# Design review: a 65-residue minibinder against bacterial aspartate kinase

The target is a bacterial aspartate kinase, possibly one domain of it; the enzyme catalyses the first step in making the aspartate family of amino acids. Structures and binding effects alike were computed, not measured: plausible, but predictions only.

Target sequence: MSGKIECGGLTRRENLVLVELRGFAPLAGHRRNVLKRFGDYAIPLCYLTVGWDADDAENLSICLSRADLERAEPLLAMLSTEIAPRRVVTWHPVTILTVYGPHFLERYGLANEFIATLADHRLTVLSICSSVNSVSFVVHERDVETTVHALSERFNWPD

Starting design: MDFSAAKKQVFVEEKDGKYEIHLAAYKNGEFRPLSKEDEYLEIDENFIEKFDEAVDFAYDELFKK

The predicted pose of the binder on its target:
């Protein structure tokens, strides 16, 4: 039916933990230390974003498997001490939803259409990023089915 | 989600055991990629250097004027 935006697919990465380290000094040493410790502990990162508040404070959002959480706890405690963020927030279980499209590079405004759809349903988006051919959202796992339903009202993808 | 707070974004994605570093921006009402780095097998010193270069670029674009 016309009226829906065609996409190439939807995937889910479930049973994850999202850790947000917010409001720390934007020093290269801090970012390097985060990555070094994840590498030293051999804990895979599913997702990592870096952003900044309007007042120059740095924020990191990190996603890891829930199966790795116990092993990561001492690492996260050390990072909290070392970079002294204003706030550490942890969510689990969370899911990364990724929508793929064959022509995302050619279609400006597509990520905004996803975001507008979620906002219309008052769904919480914990984190978001975009690549050349995909948009990824982190949501509470309890919201996954509602989120997929909301997206299906404006977007279409193969089963 | 606060689009104004994420005018530039450095994003790392793990896929099939490999890491990619993306630089993206919010521009003209859209998130869009600015660059995509090569694939990395591990979080080692080379990966960390490239990540840091991407973050420094994004930070300088945002704050150093």
């Amino acid at each position: 039916m016309s009226g829906k935006i065609e996409c190439g697919g939807l995937t889910r990465r479930e049973n994850l933990v999202l850790v947000e380290l917010r409001g720390f000094a934007p020093l290269a040493g801090h970012r390097r230390n985060v990555l070094k410790r994840f590498g030293d502990y051999a804990i895979p990162l599913c997702y990592l974003t870096v952003g900044w508040d309007a007042d120059d404070a740095e924020n990191l959002s990190i996603c890891l498997s829930r199966a790795d959480l116990e092993r990561a706890e001492p690492l996260l405690a050390m990072l909290s001490t070392e970079i002294a963020p204003r706030r550490v927030v942890t969510w689990h279980p969370v899911t990364i939803l990724t929508v793929y499209g064959p022509h995302f590079l050619e279609r400006y405004g597509l990520a905004n259409e996803f975001i507008a759809t979620l906002a219309d349903h008052r769904l919480t988006v914990l984190s978001i990023c975009s690549s050349v051919n995909s948009v990824s959202f982190v949501v509470h796992e309890r919201d996954v089915e509602t989120t997929v339903h909301a997206l299906s009202e404006r977007f279409n993808w193969p089963d | 989600m606060d689009f104004s707070a994420a005018k530039k974004q450095v994003f790392v994605e793990e896929k099939d055991g490999k890491y990619e570093i993306h630089l993206a921006a919010y521009k003209n009402g859209e998130f869009r990629p600015l660059s995509k780095e090569d694939e990395y097998l591990e979080i080692d010193e080379n990966f960390i250097e490239k990540f840091d270069e991407a973050v420094d670029f994004a930070y300088d674009e945002l704050f150093k004027k």

The binder was laid out as three strands followed by a helix. Its first strand ran along the target's C46–V50 strand, with V10, V12 and E14 pairing backbone to backbone with V50, L48 and C46. F11 and F31 reached toward the target's C129–S130 strand. The binder's helix lay against the target's R31, R32, L35 and W52, with I48, F51 and V55 packing and E45, D52 and D56 offering acidic partners to the arginines. I43, in the loop before the helix, sat on L35, G39 and L45.

Each mutant below was built on the best design so far.

## V12S

The first mutation was V to S at position 12, in strand 1. V12 paired through its backbone with the target's L48 and packed its side chain on the same residue.

Affinity after V12S was predicted to stand below that of the starting design, which stayed in place. The model gave no trustworthy placement for S12. Serine is smaller and more polar than valine, so it probably offered L48 a poorer greasy surface.

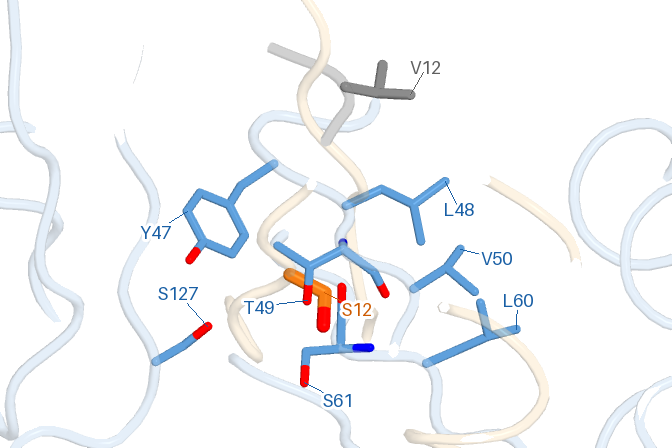
V12S, with the old side chain in gray, the new one in orange and target residues, including L48 and V50, in blue. Here and below, any dashes link polar atoms that lie close in one sampled model; the text follows the consensus of the predictions, so the two can differ.

## Y19F

Next came Y to F at position 19, in strand 2. Y19's side chain hydrogen-bonded to the backbone of the target's L45 and packed on that residue.

Scoring Y19F suggested poorer predicted binding to the target, and the starting design remained the best so far. F19 could not be placed with confidence. Phenylalanine keeps the ring but has no hydroxyl, so the likely cost was the hydrogen bond to L45.

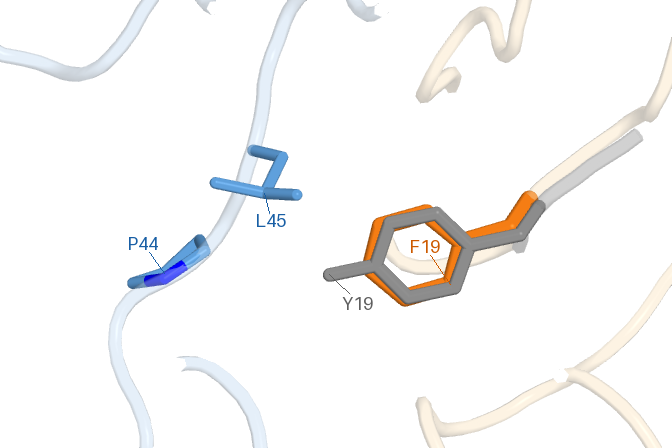
Y19F beside the target's P44 and L45.

## F3M

This mutant changed F to M at position 3, in the loop ahead of strand 1. F3 had no lasting contact with the target.

Were the binder to take on F3M, the predicted result would be no real change in binding, and the starting design was kept. M3's position was uncertain too. One flexible greasy side chain had replaced another where little seemed to be at stake.

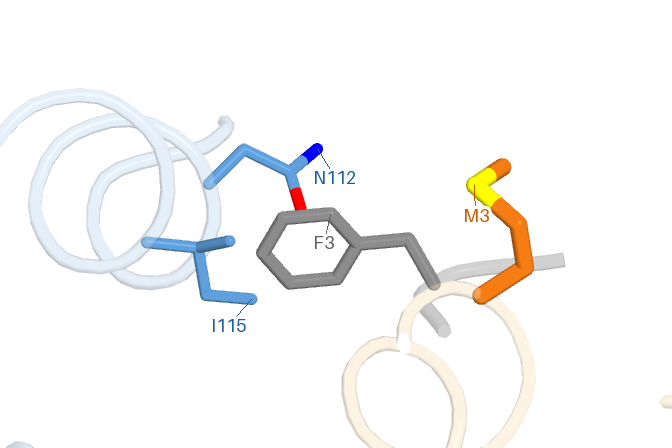
F3M, with the target's N112 and I115 drawn.

## F11L with F51W

Two mutations arrived together: F to L at position 11, in strand 1, and F to W at position 51, in the helix. F11 packed on the target's T49 and C129; F51 covered R31, L35, L48 and V50.

The pair yielded a binder predicted to grip the target less firmly than the starting design, which again stayed. Neither new side chain was placed reliably. Leucine gave up an aromatic ring and tryptophan added bulk, but nothing here separates the two effects.

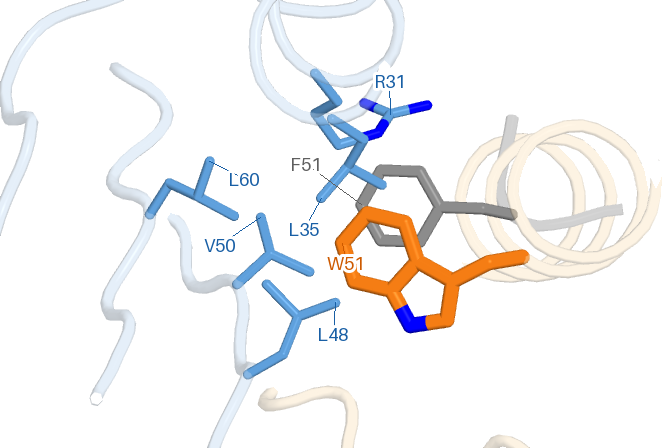
F51W, with the target's R31, L35, L48 and V50 among the residues drawn.

## A24F

Here A became F at position 24, in strand 2. A24 only grazed the target's S130.

Versus the starting design, A24F was predicted to bind better, and it became the best design so far. Yet F24 still made only a glancing contact with S130, while Q9 lost its hydrogen bond to the backbone of I128 and its packing on C129, and F11 lost T49. The contacts do not explain the gain.

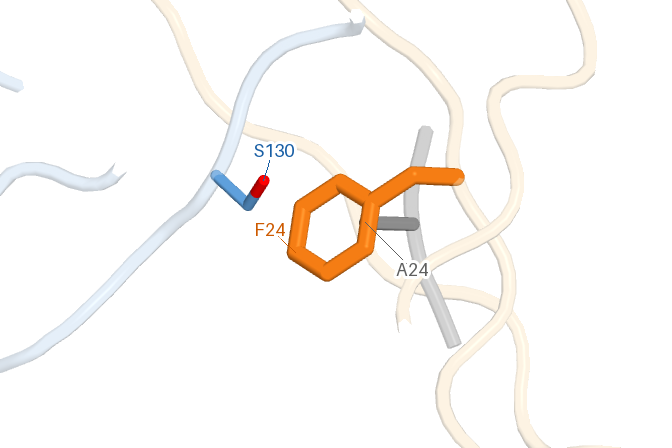
A24F beside the target's S130.

## S4D

The next mutation was S to D at position 4, in the leading loop, where S4 had no steady contact with the target.

Affinity after S4D was predicted to stand below that of the best design so far, so the A24F design was retained. D4 found no steady partner either. Elsewhere, F11 lost its packing on the target's S130 and Y59 its hydrogen bond to the target's D56; why a change at position 4 would matter there is unclear.

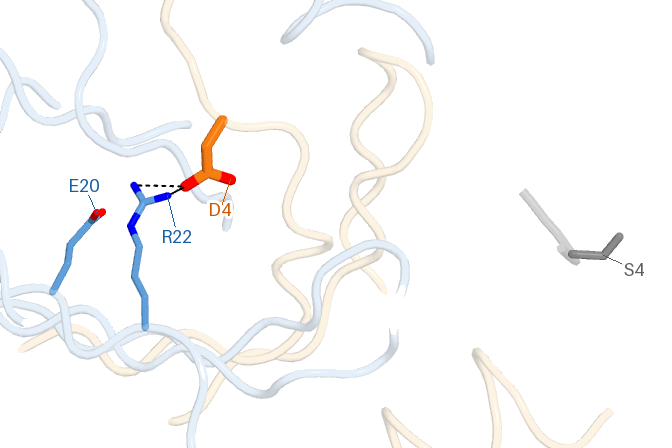
S4D, with the target's E20 and R22 drawn.

## I43Y

I was changed to Y at position 43, in the loop before the helix. I43 packed on the target's L35, G39 and L45.

Scoring I43Y suggested better predicted binding to the target, and this mutant was carried forward. Y43 kept all three packing contacts and added a side-chain hydrogen bond to the backbone of L35. That extra polar contact is the likely benefit, since it came without giving up the greasy ones. Some contacts made by E30, I48 and Y59 dropped out.

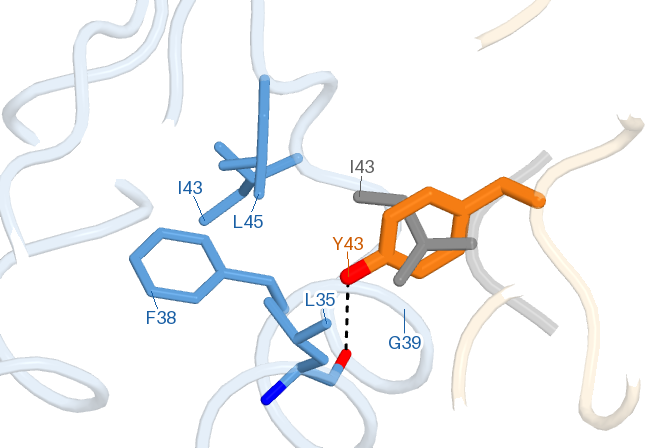
I43Y, with the target's L35, F38, G39 and L45 among the residues drawn.

## Y43F

The same position was then changed from Y to F. At this stage Y43 held the hydrogen bond to L35's backbone and packed on L35, G39 and L45.

Were the binder to take on Y43F, the predicted result would be a loss of binding, so Y43 stayed. F43 still packed on L35 and G39 but lost L45 and the hydrogen bond. With the ring preserved, the missing hydroxyl is the probable cause, even though Y59 regained contacts with the target's P26 and D56.

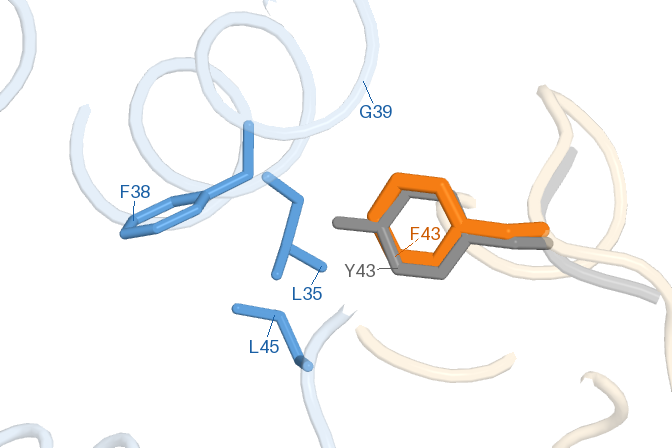
Y43F, with the target's L35, F38, G39 and L45.

## F51V

This mutant replaced F with V at position 51, in the helix. F51 packed on the target's R31, L35, L48 and V50.

F51V yielded a binder predicted to grip the target more firmly than the best design so far, and it took over that place. V51 touched only L35. E14 regained its backbone pairing with C46, and I48 and Y59 regained K36 and P26, but K8 and Q9 lost contacts. This trade does not clearly account for the improvement.

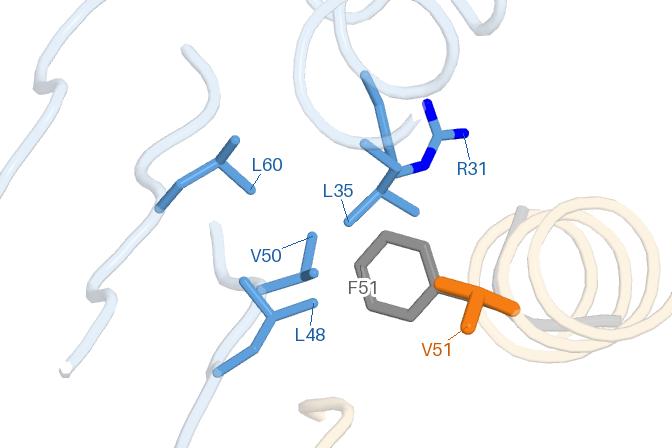
F51V, with the target's R31, L35, L48 and V50 among the residues drawn.

## A6R with V51L

A became R at position 6, in the leading loop, and V became L at position 51. A6 had no steady contact with the target; V51 packed on L35.

Versus the best design so far, the pair was predicted to bind worse, and the F51V design stayed. R6 found no steady contact, and L51 still packed on L35. New contacts from M1, K7 and K8 came alongside losses at F11, E14 and I48. The result cannot be assigned to either mutation.

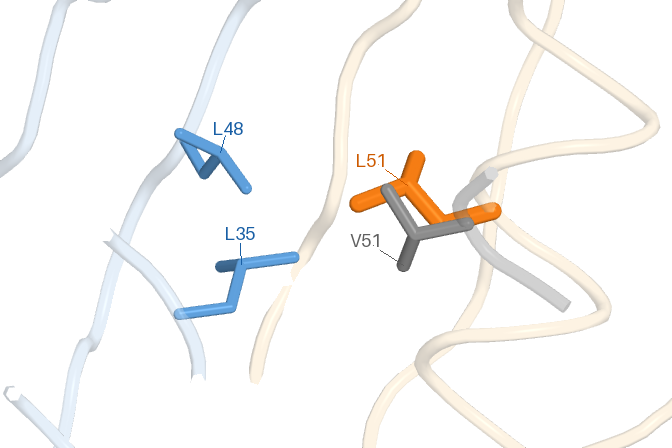
V51L beside the target's L35 and L48.

## F3N with E14A

F was changed to N at position 3 and E to A at position 14, in strand 1. F3 was idle, while E14 formed a salt bridge with the target's R13, packed on C46 and made backbone hydrogen bonds to both.

Affinity after this pair was predicted to stand below that of the best design so far, which was kept. N3 remained idle. A14 kept the backbone bonds and the packing but lost the salt bridge. Alanine's loss of both charge and bulk may have contributed, although F3N was not tested alone.

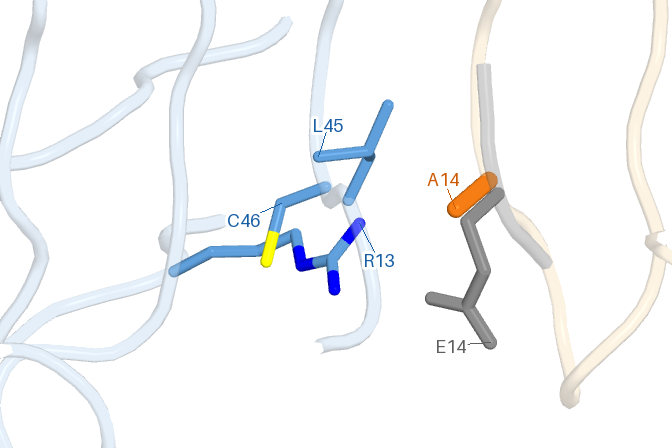
E14A, with the target's R13, L45 and C46.

## K36S

The next mutation was K to S at position 36, in strand 3. K36 lightly brushed the target's V132.

Scoring K36S suggested poorer predicted binding to the target, and K36 was retained. S36 actually packed on V132, so the local contact does not explain the drop. F11 lost S130 and E14 lost its backbone pairing with C46, which may be part of the story.

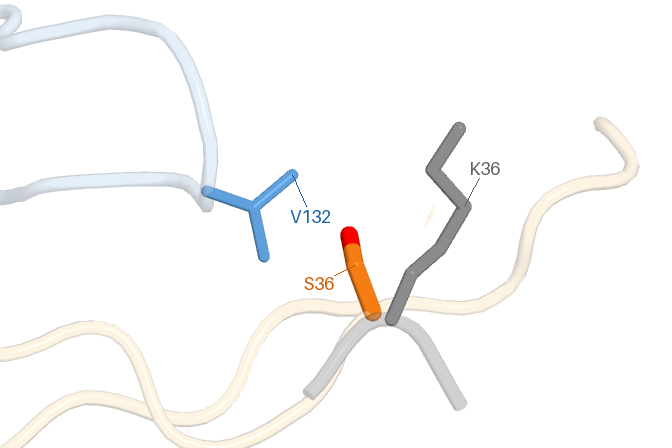
K36S beside the target's V132.

## I48D

I was changed to D at position 48, in the helix. I48 packed on the target's R32, L35 and K36.

Were the binder to take on I48D, the predicted result would be a large loss of binding, and the best design so far was unchanged. D48 had no dependable placement. A small charged side chain is a poor substitute for greasy packing on L35, and the nearby basic residues evidently did not make up for it in the model.

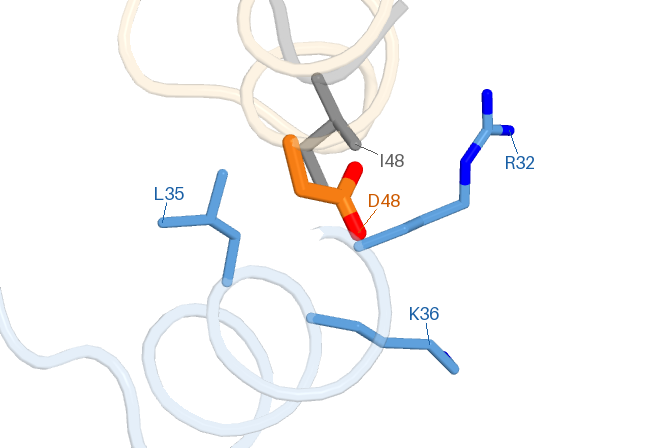
I48D, with the target's R32, L35 and K36.

## V10I with Y43F

V became I at position 10, in strand 1, and Y became F at position 43. V10 paired with V50 through its backbone and packed on it; Y43 hydrogen-bonded to L35's backbone and packed on G39 and L45.

The pair yielded a binder predicted to grip the target far less firmly than the best design so far, which stayed. I10 kept V10's contacts, while F43 lost the hydrogen bond and L45. The missing hydroxyl probably contributed, as it may have when Y43F was tried alone, but I10's share is unknown.

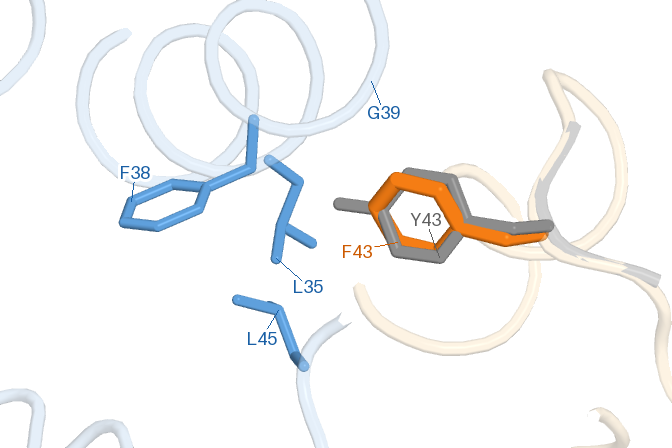
Y43F in the double mutant, with the target's L35, F38, G39 and L45.

## A6R with F31L

A was changed to R at position 6 and F to L at position 31, in strand 3. A6 was idle; F31 packed on the target's A111, I128, C129, S130 and V135.

Versus the best design so far, this pair was predicted to bind better, and both mutations were carried forward. R6 now hydrogen-bonded to the backbone of A54 and packed on it, while L31 kept every contact F31 had made. Arginine's new reach is a plausible source of the gain, but the pair was never split.

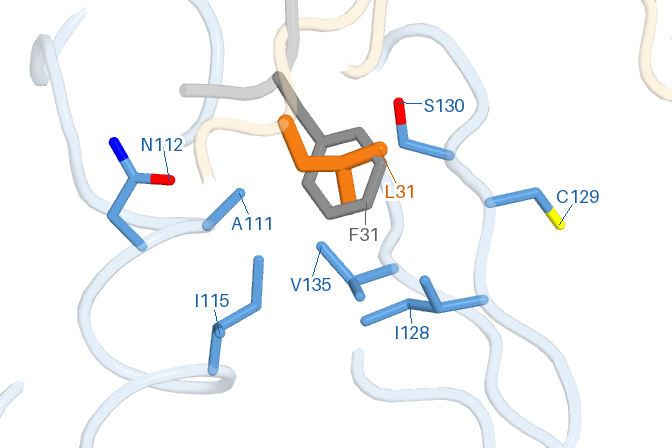
F31L, with the target's A111, I128, C129, S130 and V135 among the residues drawn.

## R6L with D56N

R became L at position 6, and D became N at the binder's position 56, in the helix. R6 held A54; the binder's D56 barely met the target's R31.

Affinity after this pair was predicted to stand far below that of the best design so far, which was kept. L6 lost A54 altogether, as leucine cannot make arginine's hydrogen bond. N56 gained a hydrogen bond to R31 but gave up its negative charge. The two effects remain entangled.

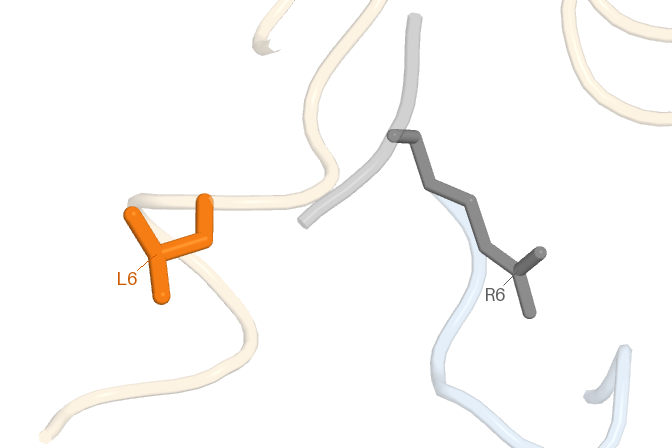
R6L, in a spot where no target residue lies close enough to be drawn.

## R32Q

This mutant changed R to Q at the binder's position 32, in strand 3. R32 only skimmed the target's Y108 and S130.

Scoring R32Q suggested much poorer predicted binding to the target, so R32 stayed. Q32 had no steady contact. The binder's D56 gained a salt bridge with the target's R31, while E14 lost its backbone pairing with C46. Such faint contacts at position 32 do not explain so large a drop.

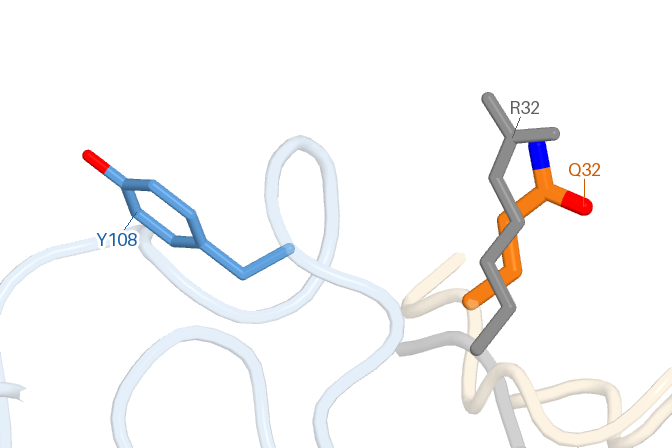
R32Q beside the target's Y108.

## E14L with E30L

E was changed to L at both position 14 and position 30, in strand 3. E14 held R13 by a salt bridge and packed on C46; E30 barely reached the target's Y108 and N112.

Were the binder to take on both, the predicted result would be roughly unchanged binding, and the best design so far stood. L14 lost the salt bridge but kept its packing and backbone bonds; L30 merely grazed N112. Leucine's bulk may have offset the lost charge, though E30L could also have masked a cost.

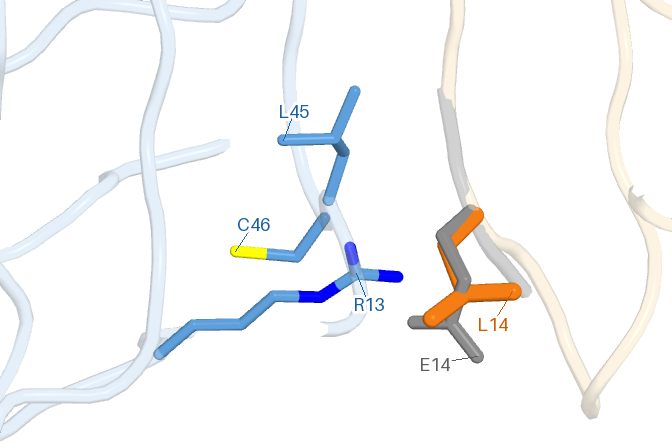
E14L, with the target's R13, L45 and C46.

## The design that came through

The overall best was the A6R with F31L mutant, which also carried A24F, I43Y and F51V. It was predicted to bind far better than the starting design.

Final design: MDFSARKKQVFVEEKDGKYEIHLFAYKNGELRPLSKEDEYLEYDENFIEKVDEAVDFAYDELFKK

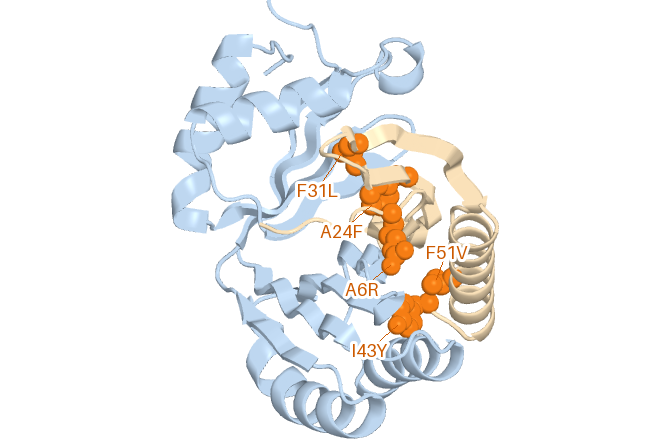
The whole final complex, with the target in pale blue, the binder in pale orange and the side chains that differ from the start as orange spheres.

## What this target wants from a binder

The predictions favor a first strand paired with the target's C46–V50 strand, with a greasy side chain at position 12 to cover L48. Position 14 is less settled: glutamate offers R13 a salt bridge, but leucine held level when paired with E30L, while alanine fared worse beside F3N.

Tyrosine is favored at positions 19 and 43, where its side chain can hydrogen-bond to the backbones of L45 and L35. Phenylalanine lost ground when tried alone at either.

On the helix, position 48 wants a greasy side chain against L35; aspartate is one to avoid. Position 51 favored valine over phenylalanine, while tryptophan and leucine appeared only in weaker pairs. Across from the target's C129–S130 strand, phenylalanine at 24 helped for reasons the contacts leave open, and leucine at 31 kept the packing.

Arginine at 6 looks useful when it reaches A54, though it was only ever tested in pairs. Keeping the basic residues at binder positions 32 and 36 is also favored, despite their slight contacts, and so is leaving aspartate out of position 4.